# Mutating a nanobody against a DUF7344 domain

The target is a DUF7344 domain-containing protein from Natrialbaceae, or possibly one domain of it.

Target sequence: MDREETPREQFDEVFRALADRQRRIALACLLESERALTITELANEIIVREDETRETAPPAGELGRVRIELYHKQLPLLAESDLVRYSADRDRVEPTDRVDEIDSFLPVE

Its site spans helices, loops and a short stretch of strand, and is rich in acidic side chains. The binder is a nanobody with three recognition loops, CDR1 to CDR3.

Starting binder: EVQLVESGGGLVQPGGSLRLSCAASGRGFILYTMGWFRQAPGKGRELVASISGRLGRTYYPDSVEGRFTISRDNAKRMVYLQMNSLRAEDTAVYYCAARRRGSDSDEYKYWGQGTQVTVSS

The predicted pose of the binder on its target:
């Protein structure tokens, strides 16, 4: 509690959130969308980006695997860093205003 | 709360050009779709240009397409409207406005004070 919200701790938290390539891709997808995305929509956008760099078709069941990773790992980590908000009851993922601070680290389309 | 301040309005002859500027303050500028609206006396506000945040996708209604160009500079937090081939019917108060992307509402919630553009000989 006495260490919450220090600039150093916020900085370390953001670095951890951005260390994963899939999380960086997810943030870029959200910033490029005109609307909040469902988990399925976000997963599809991530797969499209990764497919463009793979040169091969994604494995069968890839959508299910990416959706599971987003729900259980990626979105919770991004939300902990205050980079996204996710509403399970409305199935909506949206970026927060904090992404303005880290846009330069995200992939460009 | 995002604050918006317009400048660049004035009197111009038909066929002339003006460039409007809008300075934005506050956080999250890249998340906002920026728009220019105009309101002629006795009429409602009309969107004349919009530009999305990160990708800079633009929209223009038919009445101004080819004559007006919206642009933004995210580093400087500026939005511009270049108006060419101005006509008398372009006379209006022009407003800079912002809406946050990724929300349930397409409503522009933040507005500048307006800048007068008068096209007259």
């Amino acid at each position: 509690m006495d260490r919450e919200e220090t600039p150093r701790e916020q900085f370390d938290e953001v670095f951890r959130a951005l260390a994963d390539r899939q999380r960086r891709i997810a943030l870029a997808c959200l910033l490029e969308s005109e609307r909040a995305l469902t988990i399925t929509e976000l997963a599809n956008e991530i797969i499209v980006r990764e497919d463009e760099t793979r040169e091969t078709a994604p494995p069968a069941g890839e959508l299910g695997r990416v959706r599971i990773e987003l729900y259980h790992k990626q979105l919770p980590l991004l939300a902990e860093s205050d980079l996204v908000r996710y509403s399970a009851d409305r199935d909506r993922v949206e970026p927060t205003d904090r992404v303005d601070e880290i846009d330069s680290f995200l992939p460009v389309e | 709360e995002v604050q918006l301040v317009e400048s660049g309005g004035g009197l111009v002859q038909p066929g002339g050009s003006l460039r409007l500027s809008c300075a934005a303050s506050g956080r999250g500028f890249i998340l906002y779709t920026m728009g220019w609206f105009r309101q002629a006396p006795g009429k409602g506000r009309e969107l004349v240009a919009s530009i999305s945040g990160r990708l800079g996708r633009t929209y223009y209604p038919d009445s101004v397409e080819g004559r007006f160009t919206i642009s933004r500079d995210n580093a400087k937090r500026m939005v511009y409207l270049q108006m060419n081939s101005l006509r008398a019917e372009d006379t209006a108060v022009y407003y800079c406005a912002a809406r946050r992307r990724g929300s349930d509402s397409d409503e522009y919630k933040y507005w500048g004070q307006g800048t007068q553009v008068t096209v007259s000989s």

Numbering is sequential along each chain, with no antibody scheme. All structures and all reported gains, losses and ties are computational estimates, not measurements.

## L55I

Problem: Is predicted binding diminished in the L55I variant?

Solution: No, it is predicted to be enhanced. In CDR2, Leu55 rests against target Glu32, while isoleucine, branching nearer the backbone, also reaches Glu34. Binder Ser52 gains a hydrogen bond to Glu34, and CDR3 rearranges its bonds, so the benefit may be partly indirect. L55I is kept.

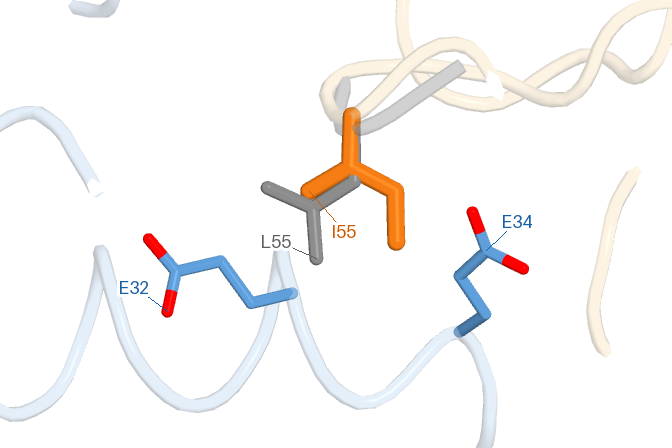
L55I beside target Glu32 and Glu34, with old side chains gray, new ones orange and target residues blue in all close-ups. Each close-up shows one of several predicted models, with close polar atoms joined by dashes; the text goes by what most predictions agree on, which may be fewer bonds.

## G28P

Problem: With G28P, would the modelled binder hold on more firmly?

Solution: No, much less firmly, by prediction. The backbone of Gly28 in CDR1 hydrogen-bonds to target Asp97 and Asp100. The variant cannot be placed reliably, perhaps because proline restricts the backbone and lacks an amide hydrogen.

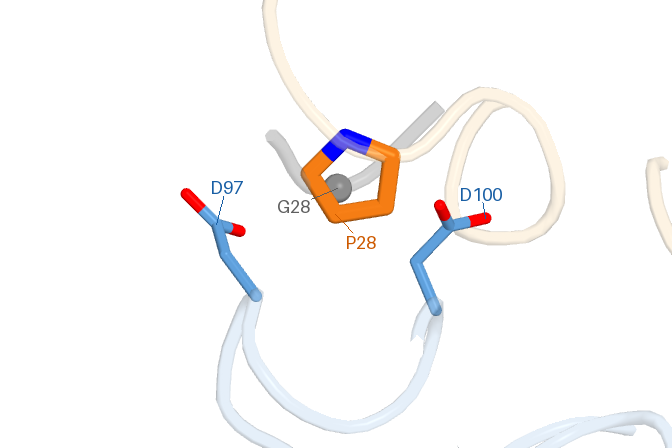
G28P with target Asp97 and Asp100.

## R100T

Problem: Is R100T predicted to bind better or worse than the best design so far?

Solution: Worse; predicted binding drops. Arg100 in CDR3 forms a salt bridge with target Asp97, and short, neutral threonine yields no trustworthy pose. The bridge probably outweighs any repulsion from nearby target Arg85.

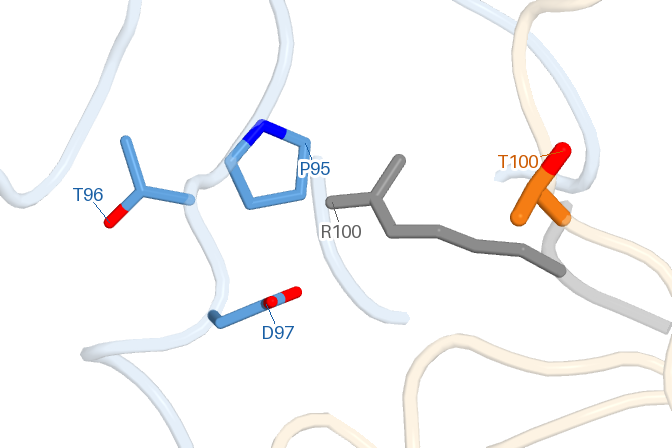
R100T with target Pro95, Thr96 and Asp97.

## G102F

Problem: Is computed binding worse or better with G102F?

Solution: Far better, as computed. Gly102 in CDR3 makes no lasting contact, whereas phenylalanine lies against target Ser33, Arg35, Ala36, Glu94 and Pro95. Its ring probably covers previously unused surface. CDR2 also shifts, with binder Arg57 gaining a salt bridge to target Glu34 and Arg54 losing one to target Glu32. G102F is carried forward.

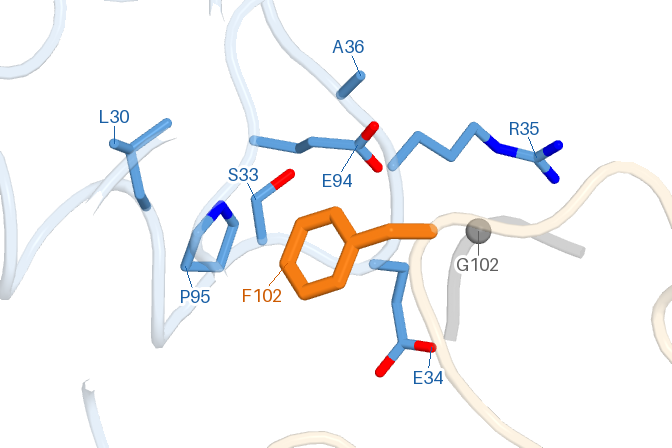
G102F with target Ser33, Arg35, Ala36, Glu94 and Pro95.

## G28H

Problem: How does G28H affect predicted recognition of the target?

Solution: Predicted recognition suffers badly. The backbone of binder Gly28 bonds to target Asp100, and histidine leaves the pose uncertain. Together with proline, this suggests a need for glycine's small size or flexibility.

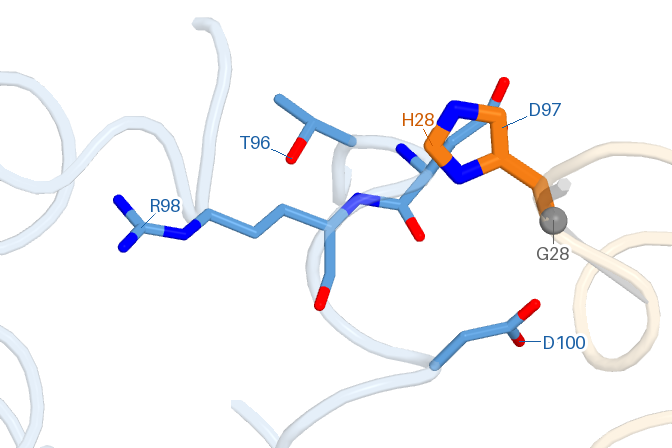
G28H laid onto the earlier design's pose, near target Asp97 and Asp100.

## R27Y, F29Y, S52R and S103T

Problem: Do R27Y, F29Y, S52R and S103T together diminish predicted binding?

Solution: No, they are predicted to enhance it. In CDR1, Tyr27 trades arginine's salt bridge with target Glu101 for a hydrogen bond and packing against Asp97 and Glu101. Tyr29 only grazes target Asp100, losing phenylalanine's backbone bond.

In CDR2, Ser52 merely brushes target Glu34. The longer, positive Arg52 forms a salt bridge with it and bonds to target Glu32's backbone, while binder Arg57 loses these contacts. CDR3 position 103 makes no steady contact either way. All four mutations are kept, with none individually credited.

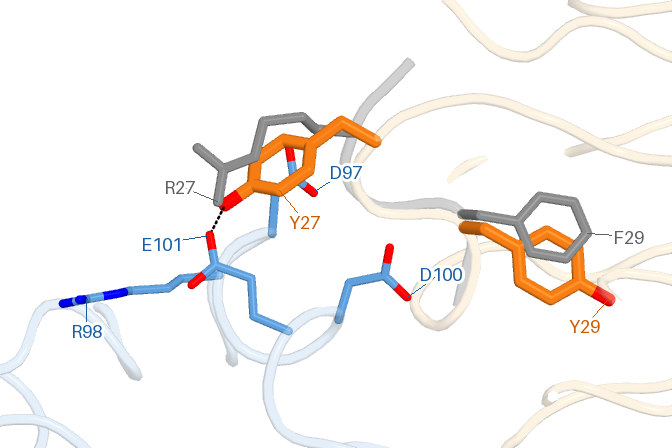
R27Y and F29Y with target Asp97, Arg98, Asp100 and Glu101.

## Y29H

Problem: Would Y29H give the modelled binder a firmer hold?

Solution: No, the predicted hold is far weaker, and no dependable pose emerges. Binder Tyr29 hardly meets target Asp100, so contacts do not explain this. A larger, less polar ring may support CDR1's shape.

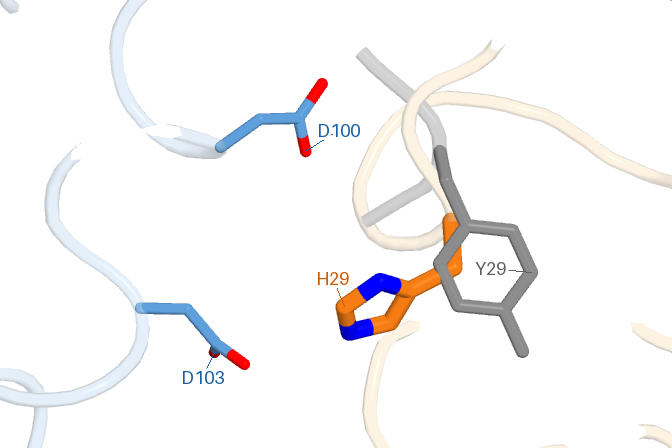
Y29H with target Asp100 and Asp103.

## Y27H, G28S, T33K and F102L

Problem: Should the design with Y27H, G28S, T33K and F102L bind better or worse?

Solution: Predicted binding drops sharply, and placement is unreliable. The design replaces the binder's contact-making Tyr27, Gly28 and Phe102, plus CDR1's Thr33, which skims target Glu34. Losing the glycine or the phenylalanine ring could be responsible, but neither is isolated.

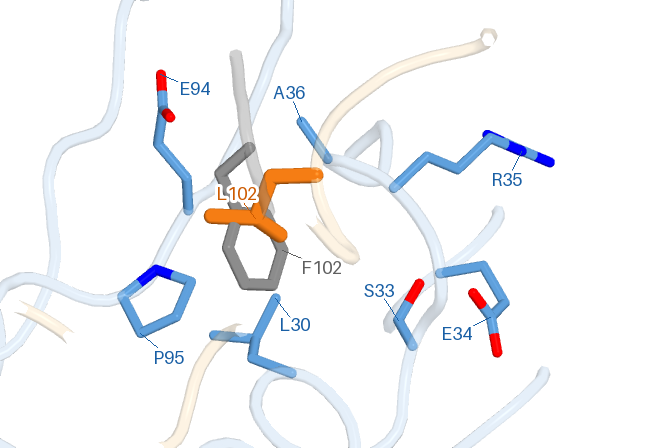
F102L with target Ser33, Arg35, Ala36, Glu94 and Pro95.

## Y27R

Problem: Is computed binding worse or better with Y27R?

Solution: Neither; the prediction is about unchanged. Arginine at binder position 27 still touches target Asp97, though the Glu101 contacts and binder Gly28's bond to target Asp100 disappear. Tyrosine seems dispensable, but stays in the best design so far.

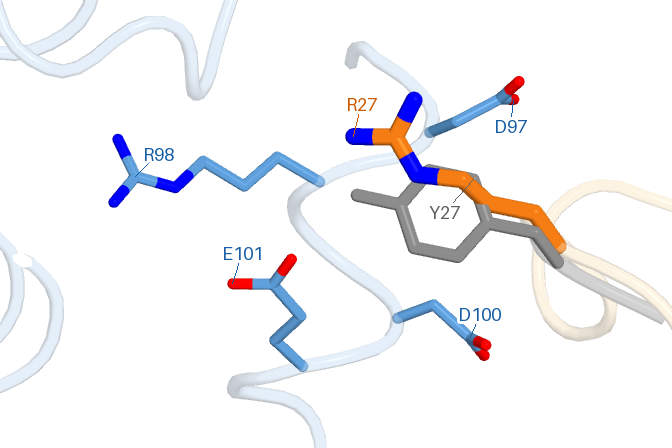
Y27R with target Asp97, Arg98, Asp100 and Glu101.

## R52K

Problem: What does R52K do to predicted recognition?

Solution: It looks essentially the same in the model. Lysine stays positive but only brushes target Glu32 and Glu34, giving up arginine's hydrogen bond and salt bridge. New packing of binder Ile30 and Leu31 against target Val99 may compensate. Arg52 stays.

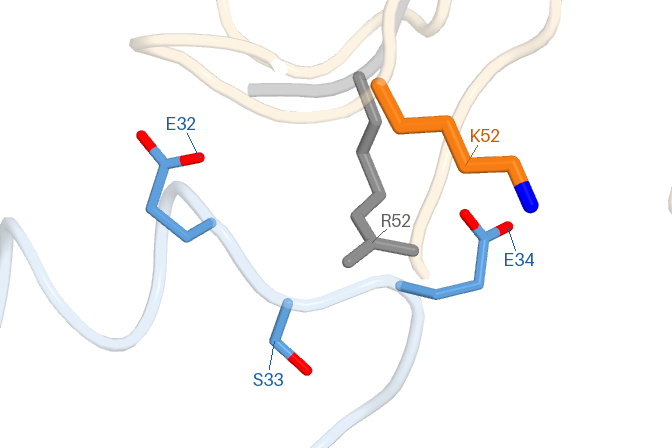
R52K with target Glu32, Ser33 and Glu34.

## F102R

Problem: Is predicted binding diminished in the F102R variant?

Solution: Yes, the predicted loss is large, and the pose becomes doubtful. Flexible, charged arginine probably cannot reproduce the binder ring's fit against target Ala36 and Pro95, and target Arg35 may repel it.

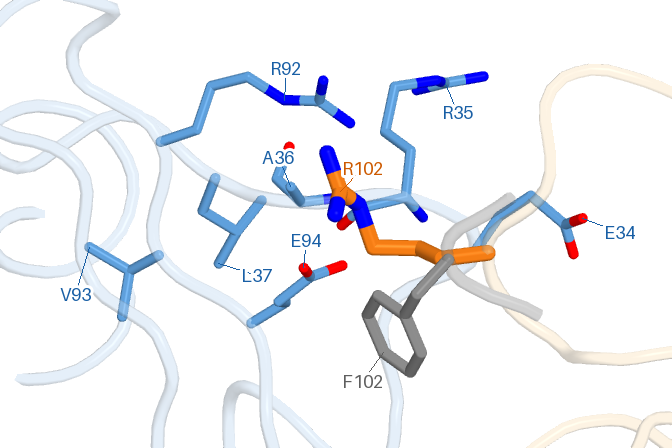
F102R laid onto the earlier design's pose, near target Arg35, Ala36 and Glu94.

## Y29R, G53M, G56P and R101I

Problem: With Y29R, G53M, G56P and R101I, would the modelled binder hold more firmly?

Solution: No, far less firmly, by prediction, and without a credible pose. Binder Tyr29 and CDR2's Gly53 and Gly56 touch the target lightly but may shape their loops. CDR3's Arg101 bonds to the backbone of target Leu31 and Ser33, which isoleucine's side chain cannot do. The individual effects are inseparable.

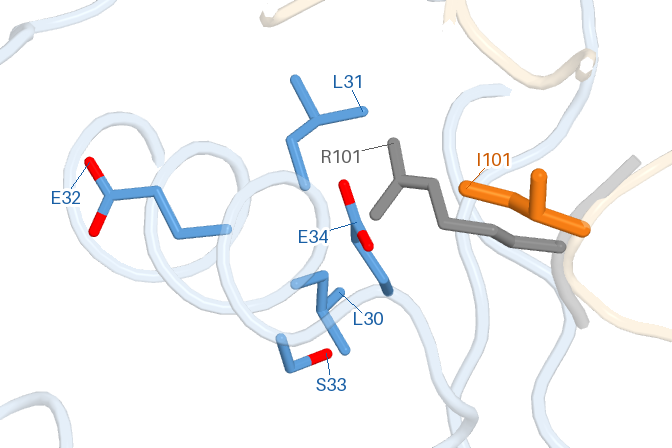
R101I with target Leu31, Glu32, Ser33 and Glu34.

## Y27R, I55L, R99K and T103G

Problem: Should the design with Y27R, I55L, R99K and T103G bind better or worse than the best design so far?

Solution: Much worse, according to the prediction. Binder Arg27 loses tyrosine's contacts with target Glu101. Leu55 retains isoleucine's contact with target Glu109 and adds Glu32. In CDR3, Lys99 loses arginine's salt bridge to target Glu34, while position 103 remains disengaged. Y27R alone is neutral, which points to the other mutations or their combination.

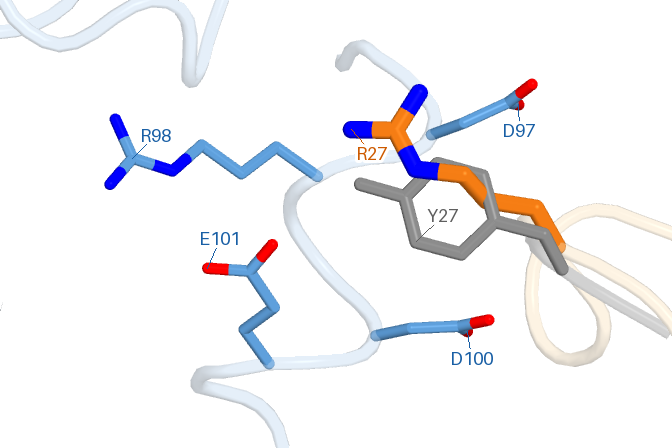
Y27R with target Asp97, Arg98, Asp100 and Glu101.

## R54T

Problem: Is computed binding worse or better with R54T?

Solution: Far worse, as computed. Arg54 in CDR2 lies along target Leu31, Asp103 and Leu106, forms a salt bridge with Asp103, and bonds to the backbone of Asp103, Leu106 and Pro107. Threonine contacts only target Leu31 and Glu32, apparently too short to reach the rest.

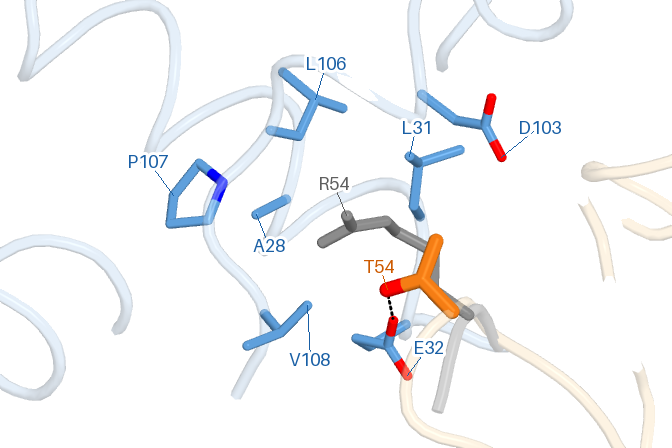
R54T with target Leu31, Glu32, Asp103, Leu106 and Pro107.

## R54M

Problem: How does R54M affect predicted recognition?

Solution: Predicted recognition suffers, though less than with threonine. Methionine preserves the packing and adds target Val108, but lacks arginine's salt bridge and its bonds to target Asp103, Leu106 and Pro107. Both length and a charged tip seem to matter.

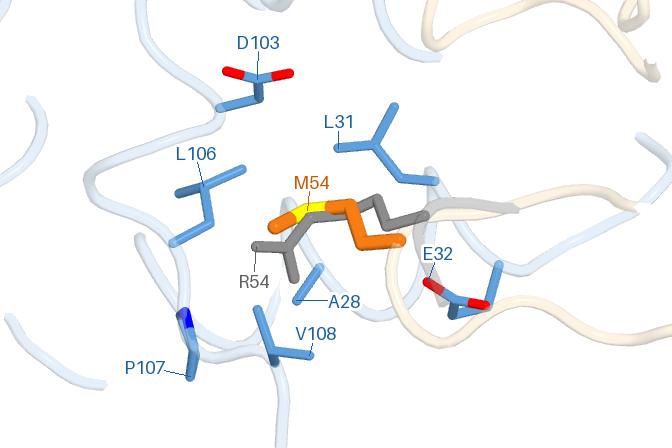
R54M with target Leu31, Asp103, Leu106, Pro107 and Val108.

## R101Y

Problem: Is predicted binding diminished in the R101Y variant?

Solution: Yes, greatly, in the model, with no convincing placement. Binder Arg101 rests on target Glu34 and bonds to the backbone of Leu31 and Ser33. A rigid ring with one hydroxyl probably cannot match that arrangement.

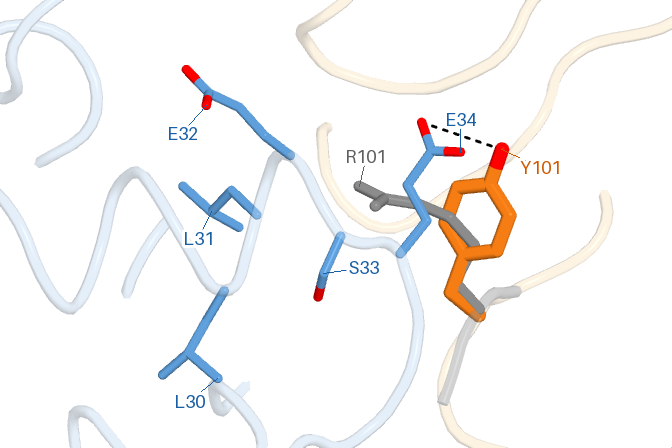
R101Y with target Leu31, Ser33 and Glu34.

## R101M

Problem: Would R101M give the modelled binder a firmer hold?

Solution: No, the predicted hold is much weaker. Methionine still rests on target Glu34, but the bonds to target Leu31 and Ser33 vanish, as does binder Arg52's bond to target Glu32. Packing alone appears insufficient to replace arginine's hydrogen-bonding tip.

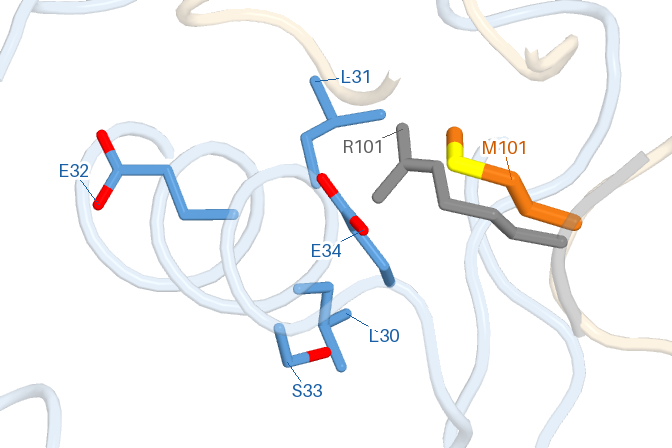
R101M with target Leu31, Glu32, Ser33 and Glu34.

## What the target wants

The best design overall carries R27Y, F29Y, S52R, L55I, G102F and S103T. It is predicted to bind far better than the starting binder, with moderate confidence in its interface.

Final binder: EVQLVESGGGLVQPGGSLRLSCAASGYGYILYTMGWFRQAPGKGRELVASIRGRIGRTYYPDSVEGRFTISRDNAKRMVYLQMNSLRAEDTAVYYCAARRRFTDSDEYKYWGQGTQVTVSS

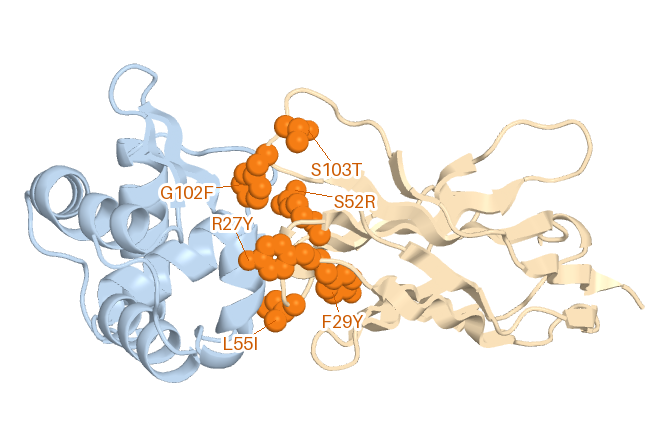
The final complex, with the target pale blue, the binder pale orange and side chains differing from the start as orange spheres.

The predictions favor binder arginines that pair with acidic groups or reach the target's backbone: Arg54 at target Asp103 and Leu106, Arg100 at target Asp97, and Arg101 at target Leu31 and Ser33. They also favor an aromatic ring at binder position 102, against target Ala36 and Pro95, and glycine at binder position 28, beside target Asp100.

Binder Ile30 and Leu31 add packing, and Arg77 and Arg99 add salt bridges, though none is tested alone. Isoleucine is preferred to leucine at position 55. Position 27 accepts tyrosine or arginine, and position 52 arginine or lysine.

In the binder, the predictions argue against neutral replacements for Arg54, Arg100 or Arg101, arginine at 102, proline or histidine at 28, and histidine at 29.